Tuning a minibinder against GroES

The target is the co-chaperonin GroES: MRLKPLGDRVVVKVIQAEEVTKGGVILPGTAKEKPQQGEVVAVGTGEYIDGKKVELEVKVGDRVIFSKYAGTEVKLDGEEYLLLRESDILAIIE

The starting design is an 85-residue minibinder: SVMAAIAREVERVGEQKVAAARANLSSFGEEELTRIVIRAITGQARRRMPVRLGRPLTPDEDRLLRRLATGIAEREIPAAYRAAQ

In silico complex, binder last:
């Protein structure tokens, strides 16, 4: 079962990149926070401006960086997702 | 006027993209994040303005859009790093 976002919304599955060395030790001074990343699993139908459709820039399968506190958590079939607006997405990782 | 509409849209997109960038200061260098934000504002505004106008942007309008996006990012991202210390 899959979410189908509407409008300018995008469904993302969050990817957590932990800084863990072999042996479970995180070295002081080397811990730069990983950006909030996720994989786009569904994209909305597009944003409408003055009745005209603007397609979203992101596509299913894109890996994106987004605002850390953005979006609404959605749980479906035991899986957790984040429902974002496209404006919450900072960049597509290529 | 069209120039004013471009400025409003770039400012609106800019506020959103700067907010997203502020959540990521610890993950990027200042110069890198500034460039990412310039591209993000410019790209989204370029997709939205032609729809609002019902026509493509002229080259002058596109240059204005890019200048405004650059100005926002070059102002806001360094300020965010200074505030975060």
């Amino acid at each position: 079962m899959r979410l189908k976002p509407l409008g300018d919304r995008v469904v993302v599955k969050v990817i957590q990149a932990e800084e863990v060395t072999k042996g479970g030790v995180i070295l002081p001074g080397t811990a730069k926070e990983k950006p909030q990343q996720g994989e786009v699993v569904a994209v909305g139908t597009g944003e409408y401006i003055d009745g005209k459709k603007v397609e979203l820039e992101v596509k299913v399968g894109d890996r994106v960086i987004f605002s850390k506190y953005a979006g609404t958590e959605v749980k479906l079939d035991g899986e957790e997702y984040l429902l974002l607006r496209e404006s919450d997405i900072l960049a597509i990782i290529e | 006027s069209v120039m004013a509409a471009i400025a409003r849209e770039v400012e609106r997109v800019g506020e959103q993209k700067v907010a997203a960038a502020r959540a990521n200061l610890s993950s990027f260098g200042e110069e890198e994040l500034t460039r990412i934000v310039i591209r993000a504002i410019t790209g989204q505004a370029r997709r939205r303005m032609p729809v609002r106008l019902g026509r493509p942007l002229t080259p002058d309008e596109d240059r204005l859009l890019r200048r405004l996006a650059t100005g926002i990012a070059e102002r806001e991202i360094p300020a965010a790093y200074r505030a975060a210390q």

The binder meets GroES mainly through two helices. The first lies against target Glu33, Pro35, Glu86, Ser87 and Ile89, while the second touches target Leu90 and the stretch from Glu47 to Glu57. All structures and outcomes here are computed predictions, and none has been measured. Each mutant is built on the best design so far, called the reference, and compared with it.

According to the model, Leu33Trp probably impairs recognition of GroES severely. Binder Leu33, in the second helix, has no stable contact with the target, yet with tryptophan there the binder cannot be placed reliably. The large ring may disturb the binder's own packing.

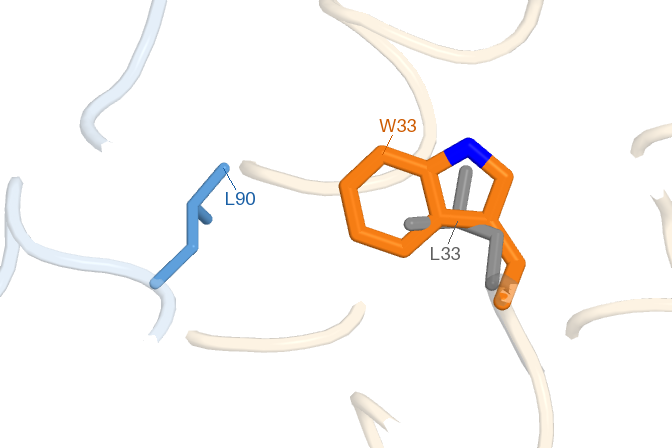
Leu33Trp near target Leu90, with the old side chain in gray, the new one in orange and the target in blue. Here and below, any dashes link polar atoms that lie close in one sampled model; only those that persist from model to model count as bonds in the text.

The binder carrying Gln44Leu + Arg52Tyr is predicted to underperform the reference. In the second helix, Gln44 originally grazes target Glu86 and Arg52 rests against target Ile49. The mutant yields no dependable complex, and the two effects cannot be separated.

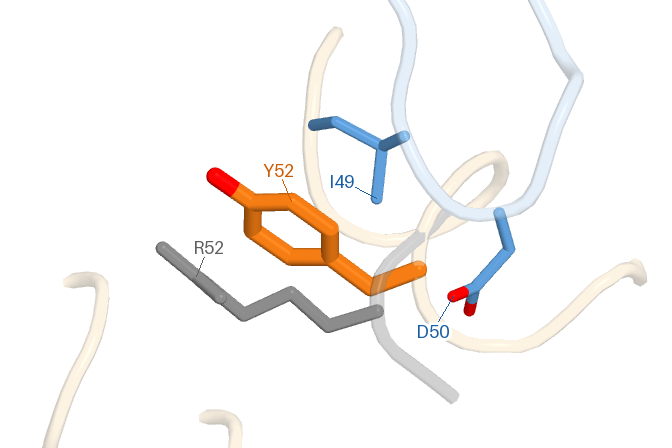
Arg52Tyr beside target Ile49 and Asp50.

The calculation places Gln16Arg + Lys17Gln below the reference. These first-helix substitutions replace a glutamine lying against target Ser87 and a lysine that hydrogen bonds to the backbone of target Glu86 and Ile89. The mutant's placement is uncertain, and either change could be responsible.

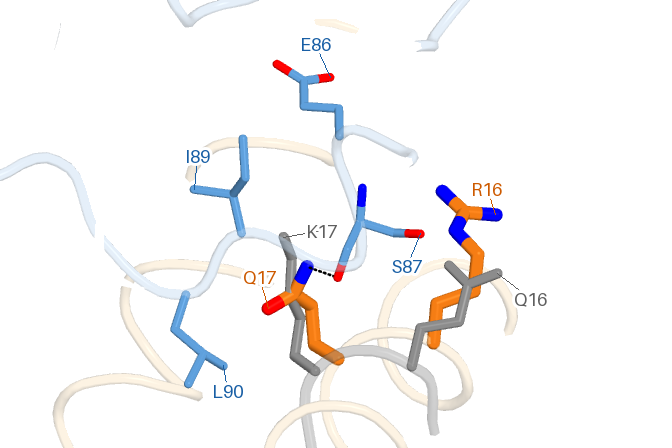
Gln16Arg + Lys17Gln with target Glu86, Ser87, Ile89 and Leu90.

With Lys17His, predicted binding holds about steady. Histidine gives up lysine's backbone hydrogen bonds and settles against target Ser87, while binder Ser26 gains a hydrogen bond to target Lys68. The gains may offset the loss, and the reference keeps its lysine.

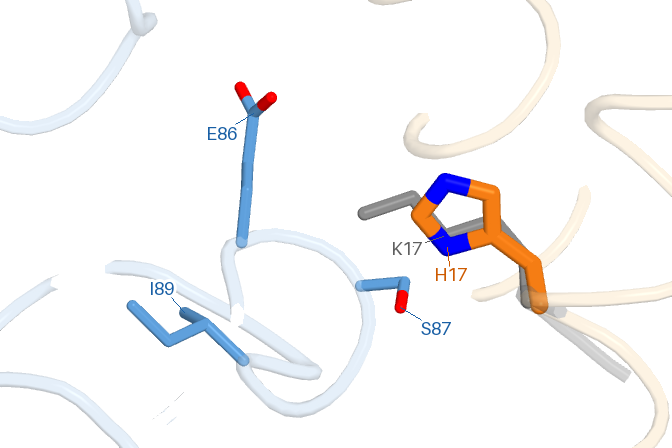
Lys17His with target Glu86, Ser87 and Ile89.

Lys17Glu, the model suggests, greatly weakens recognition, and no clear binding arrangement emerges. Glutamate cannot donate lysine's hydrogen bonds and, unlike histidine, brings a negative charge close to target Glu86. Repulsion could explain why it fares so much worse.

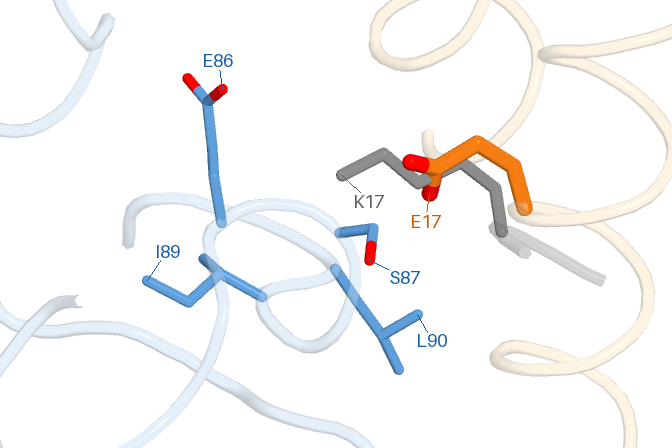
Lys17Glu with target Glu86, Ser87, Ile89 and Leu90.

The Leu33Ala + Val37Ile mutant is expected to bind less well than the reference. Neither of these second-helix residues touches GroES consistently beforehand, and the mutant has no trustworthy placement, so the contacts leave the decline unexplained.

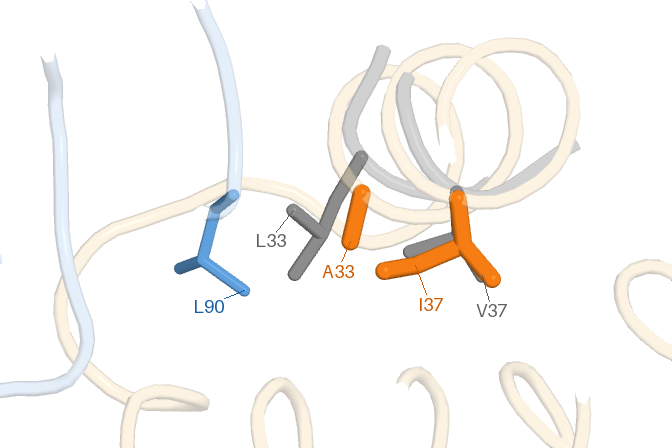
Leu33Ala + Val37Ile near target Leu90.

Modelling ranks Gly43Ser above the reference. Glycine offers the target no lasting contact from this spot in the second helix, whereas serine hydrogen bonds to target Glu57. A small hydroxyl is a natural partner for a carboxylate, which plausibly accounts for the gain. This mutant becomes the reference.

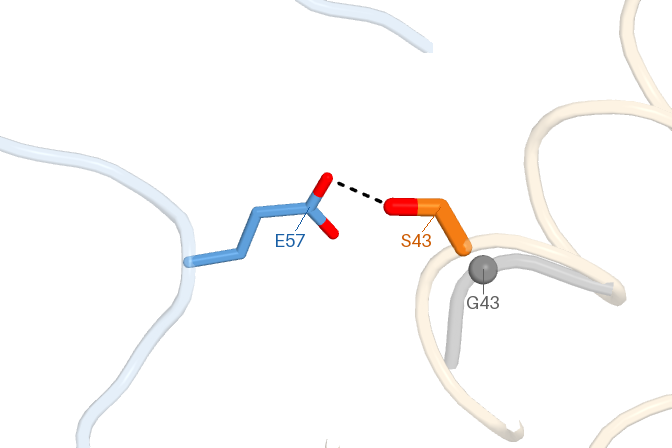
Gly43Ser beside target Glu57.

For Asn24Asp, the computed verdict is improved binding. Aspartate keeps this first-helix position against target Leu90 and adds a hydrogen bond to the backbone of target Lys68, probably because a carboxylate is a strong acceptor for a backbone NH. The backbone of binder Ala20 also gains a hydrogen bond to target Ser67. Asp24 joins Ser43 in the reference.

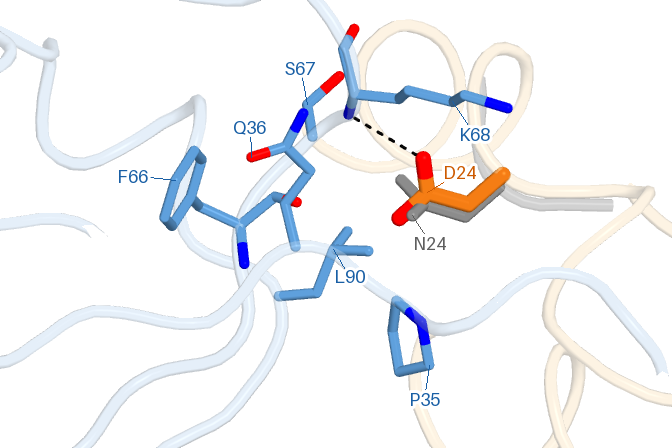
Asn24Asp among target Pro35, Ser67, Lys68 and Leu90.

Per the model, Asp24Leu probably impairs recognition. Leucine nestles against target Pro35 and Leu90, and binder Ala21 and Ala40 also reach that Leu90, but the hydrogen bonds to target Lys68 and Ser67 disappear. Extra nonpolar contact seems a poor exchange for them.

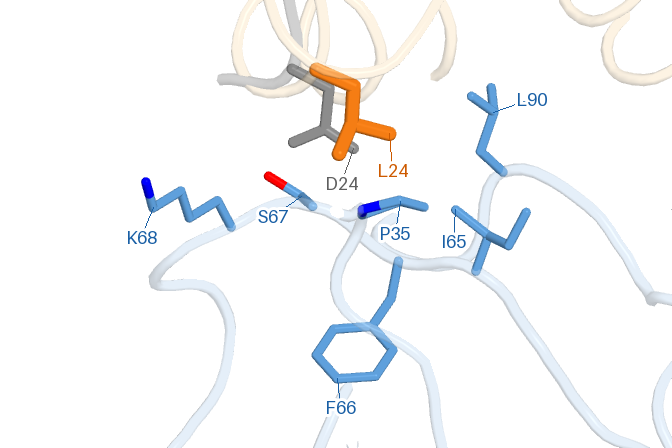
Asp24Leu among target Pro35, Ser67, Lys68 and Leu90.

A binder with Ala20Leu + Phe28Tyr is predicted to fall far short of the reference. In the binder's loop, tyrosine touches target Pro35 as phenylalanine does. Leucine keeps alanine's contact with target Asp88 and adds Leu90, but loses the hydrogen bond to Ser67. Binder Lys17 also loses its bond to target Glu86, and binder Ala23 and Asp24 let go of target Lys68. Crowding by leucine is plausible, though this pair cannot isolate it.

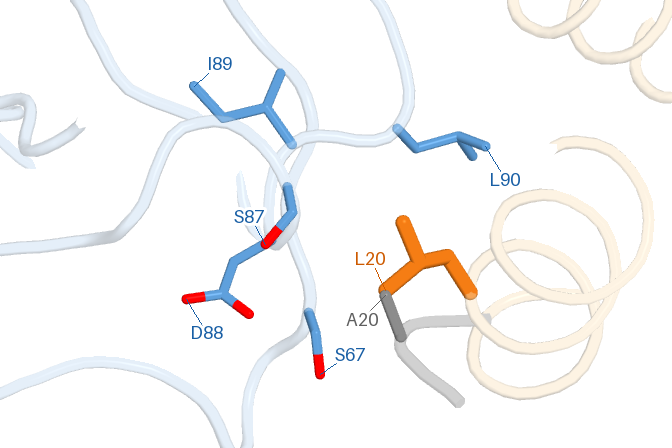
Ala20Leu with target Ser67, Asp88 and Leu90.

The calculation puts Arg52Ile roughly level with the reference. Both side chains lean on target Ile49, suggesting that this contact depends on a hydrocarbon surface more than on charge. The reference retains arginine.

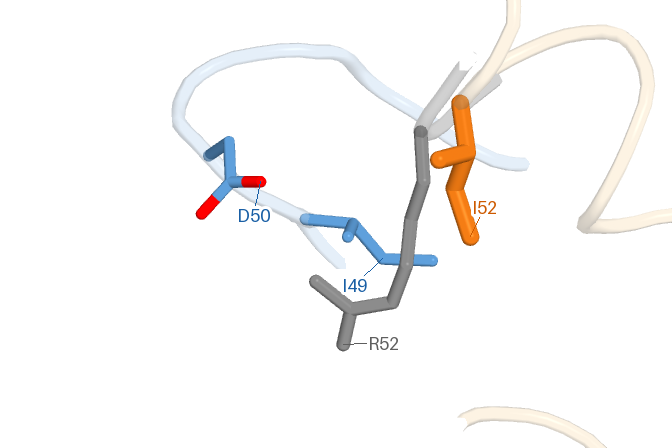
Arg52Ile beside target Ile49 and Asp50.

With Ala20Arg, predicted binding worsens sharply. Arginine preserves the backbone bond to target Ser67, hydrogen bonds to target Ser87 and forms a salt bridge with target Asp88, while binder Arg47 gains a salt bridge to target Glu86. However, binder Lys17 and Gln44 lose hydrogen bonds to that glutamate, and Arg47 loses its bond to the backbone of target Leu56. Making room for a long side chain appears to cost more than its new contacts repay.

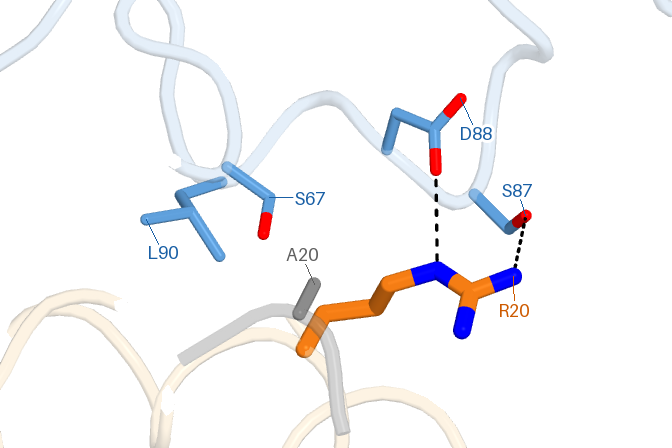
Ala20Arg with target Ser67, Ser87, Asp88 and Leu90.

The model indicates that Ala20Phe severely impairs recognition. Alanine fits against target Ser67 and Asp88, but phenylalanine gives no convincing complex. Every larger residue tried here accompanies a steep decline, which points to a lack of space.

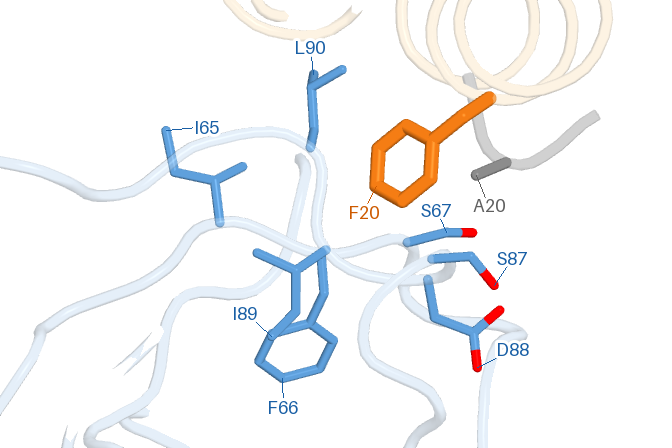
Ala20Phe among target Ile65, Ser67, Asp88 and Leu90.

Carrying Arg47Glu, the binder is expected to trail the reference by a wide margin. Its second-helix arginine hydrogen bonds to the backbone of target Glu55 and Leu56 and lies along Glu57. The mutant finds no reliable position, presumably because glutamate cannot donate those bonds and faces an acidic loop.

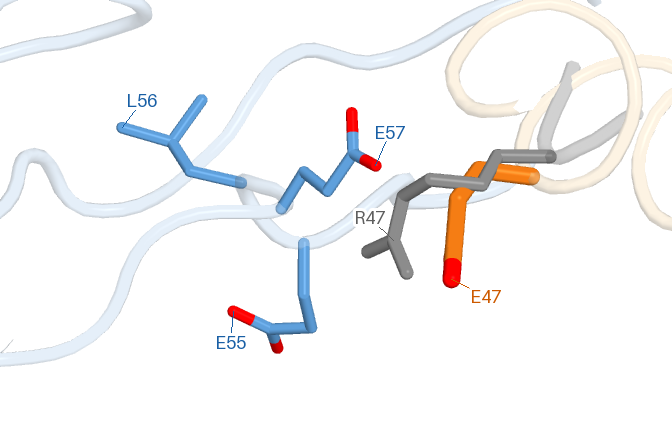
Arg47Glu facing target Glu55, Leu56 and Glu57.

Modelling places Asp24Gly far below the reference. Glycine keeps neither the bond to target Lys68 nor the contact with target Leu90, and binder Ala23 also parts from that lysine. Leucine at least preserves packing here, which may explain its milder penalty. Glycine's flexibility could also loosen the helix.

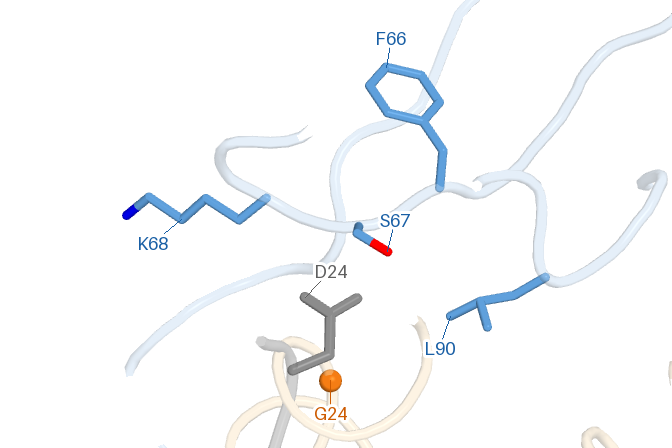
Asp24Gly with target Phe66, Ser67, Lys68 and Leu90.

For Ala21Leu, the computed verdict is much weaker binding. This first-helix alanine only brushes target Leu90, and the leucine version cannot be positioned with any certainty. The larger side chain may not fit, but the contacts do not settle the cause.

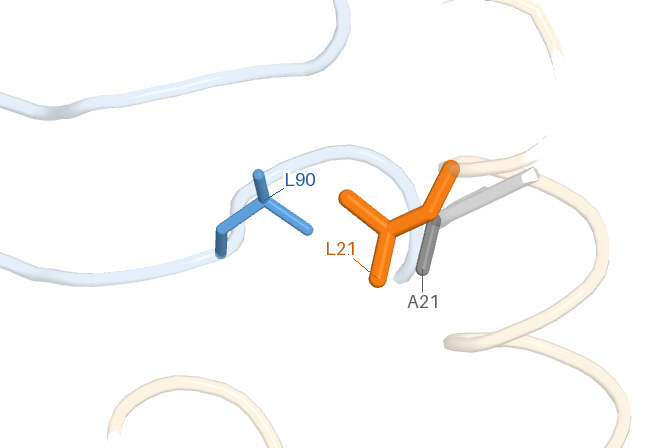
Ala21Leu near target Leu90.

According to the model, Ser26Ala + Gln44Lys probably enhances recognition. Alanine loses serine's hydrogen bond to target Glu33 but stays against it. Lysine trades glutamine's hydrogen bonds to target Glu57 and Glu86 for close contact and a salt bridge with Glu86, and binder Lys17 gains a salt bridge there too. Better charge matching is a reasonable explanation, although neither substitution is tested alone. Both enter the reference.

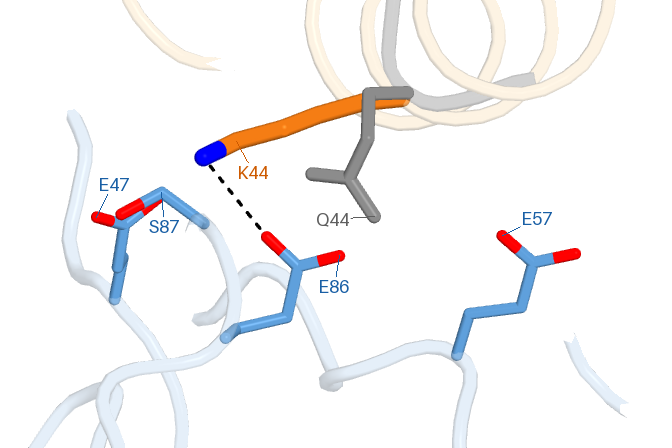
Gln44Lys with target Glu47, Glu57, Glu86 and Ser87.

The Ala23Gly mutant is predicted to bind about as well as the reference. Alanine in the first helix rests on target Lys68, while glycine merely skims target Ser67, Lys68 and Tyr69. The methyl group seems to contribute little, and the reference is unchanged.

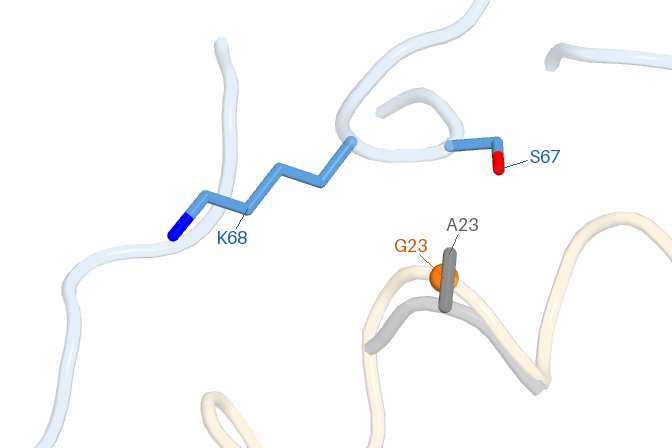
Ala23Gly beside target Ser67 and Lys68.

Tried on the updated reference, Asp24Leu again ranks lower in predicted binding. Leucine keeps target Leu90 but loses aspartate's contact with Ser67 and its bond to the Lys68 backbone. Binder Ala21 and Ala23 now touch target Leu90 and Ser67 respectively, and binder Ala26 bonds backbone to backbone with target Lys32. Target Glu86, however, loses its hydrogen bond and salt bridge to binder Lys17 and its packing against binder Lys44. The lost polar contacts again seem to outweigh the gains.

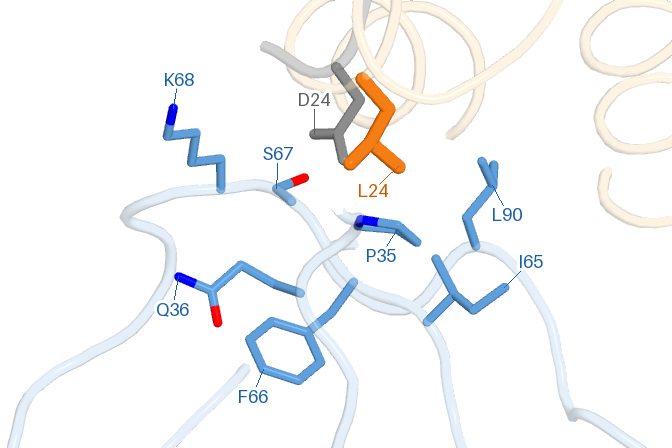
Asp24Leu with target Pro35, Ile65, Ser67, Lys68 and Leu90.

The best design carries Asn24Asp + Ser26Ala + Gly43Ser + Gln44Lys. It is predicted to bind far better than the start, and its interface is modelled with confidence.

Its sequence is: SVMAAIAREVERVGEQKVAAARADLASFGEEELTRIVIRAITSKARRRMPVRLGRPLTPDEDRLLRRLATGIAEREIPAAYRAAQ

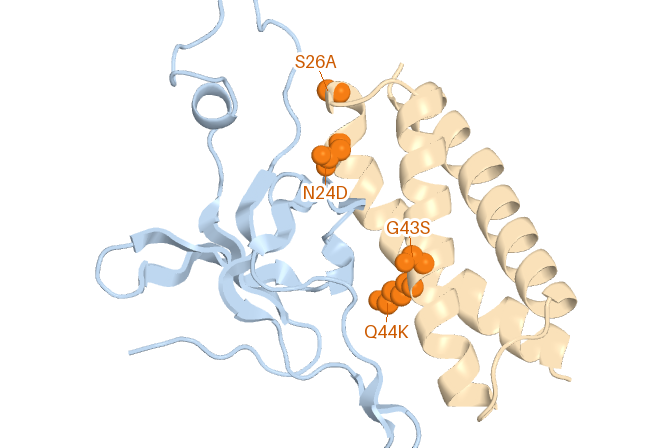
The whole final complex, with GroES in pale blue, the binder in pale orange and the side chains that differ from the start as orange spheres.

Against GroES, the predictions favor a binder that complements acidic side chains and hydrogen bonds to exposed backbone. On the binder's first helix, that means aspartate at 24 for the backbone of target Lys68, lysine at 17 for target Glu86 and Ile89 (histidine is tolerated in the starting design), and small alanines at 20 and 21. On the second helix, they favor a hydroxyl at 43 for target Glu57, arginine at 47 for the backbone of target Glu55 and Leu56, and lysine at 44 for target Glu86, a choice tested only alongside alanine at 26. Binder Phe28 and Ile36 supply nonpolar contact with target Pro35, Ile65 and Leu90, while either arginine or isoleucine at 52 can cover target Ile49.

The same predictions argue against negative charge at binder positions 17 and 47, bulk at 20 and 21, tryptophan at 33, and leucine or glycine at 24. They also discourage adding contacts at the expense of the hydrogen bonds already made to the target's backbone.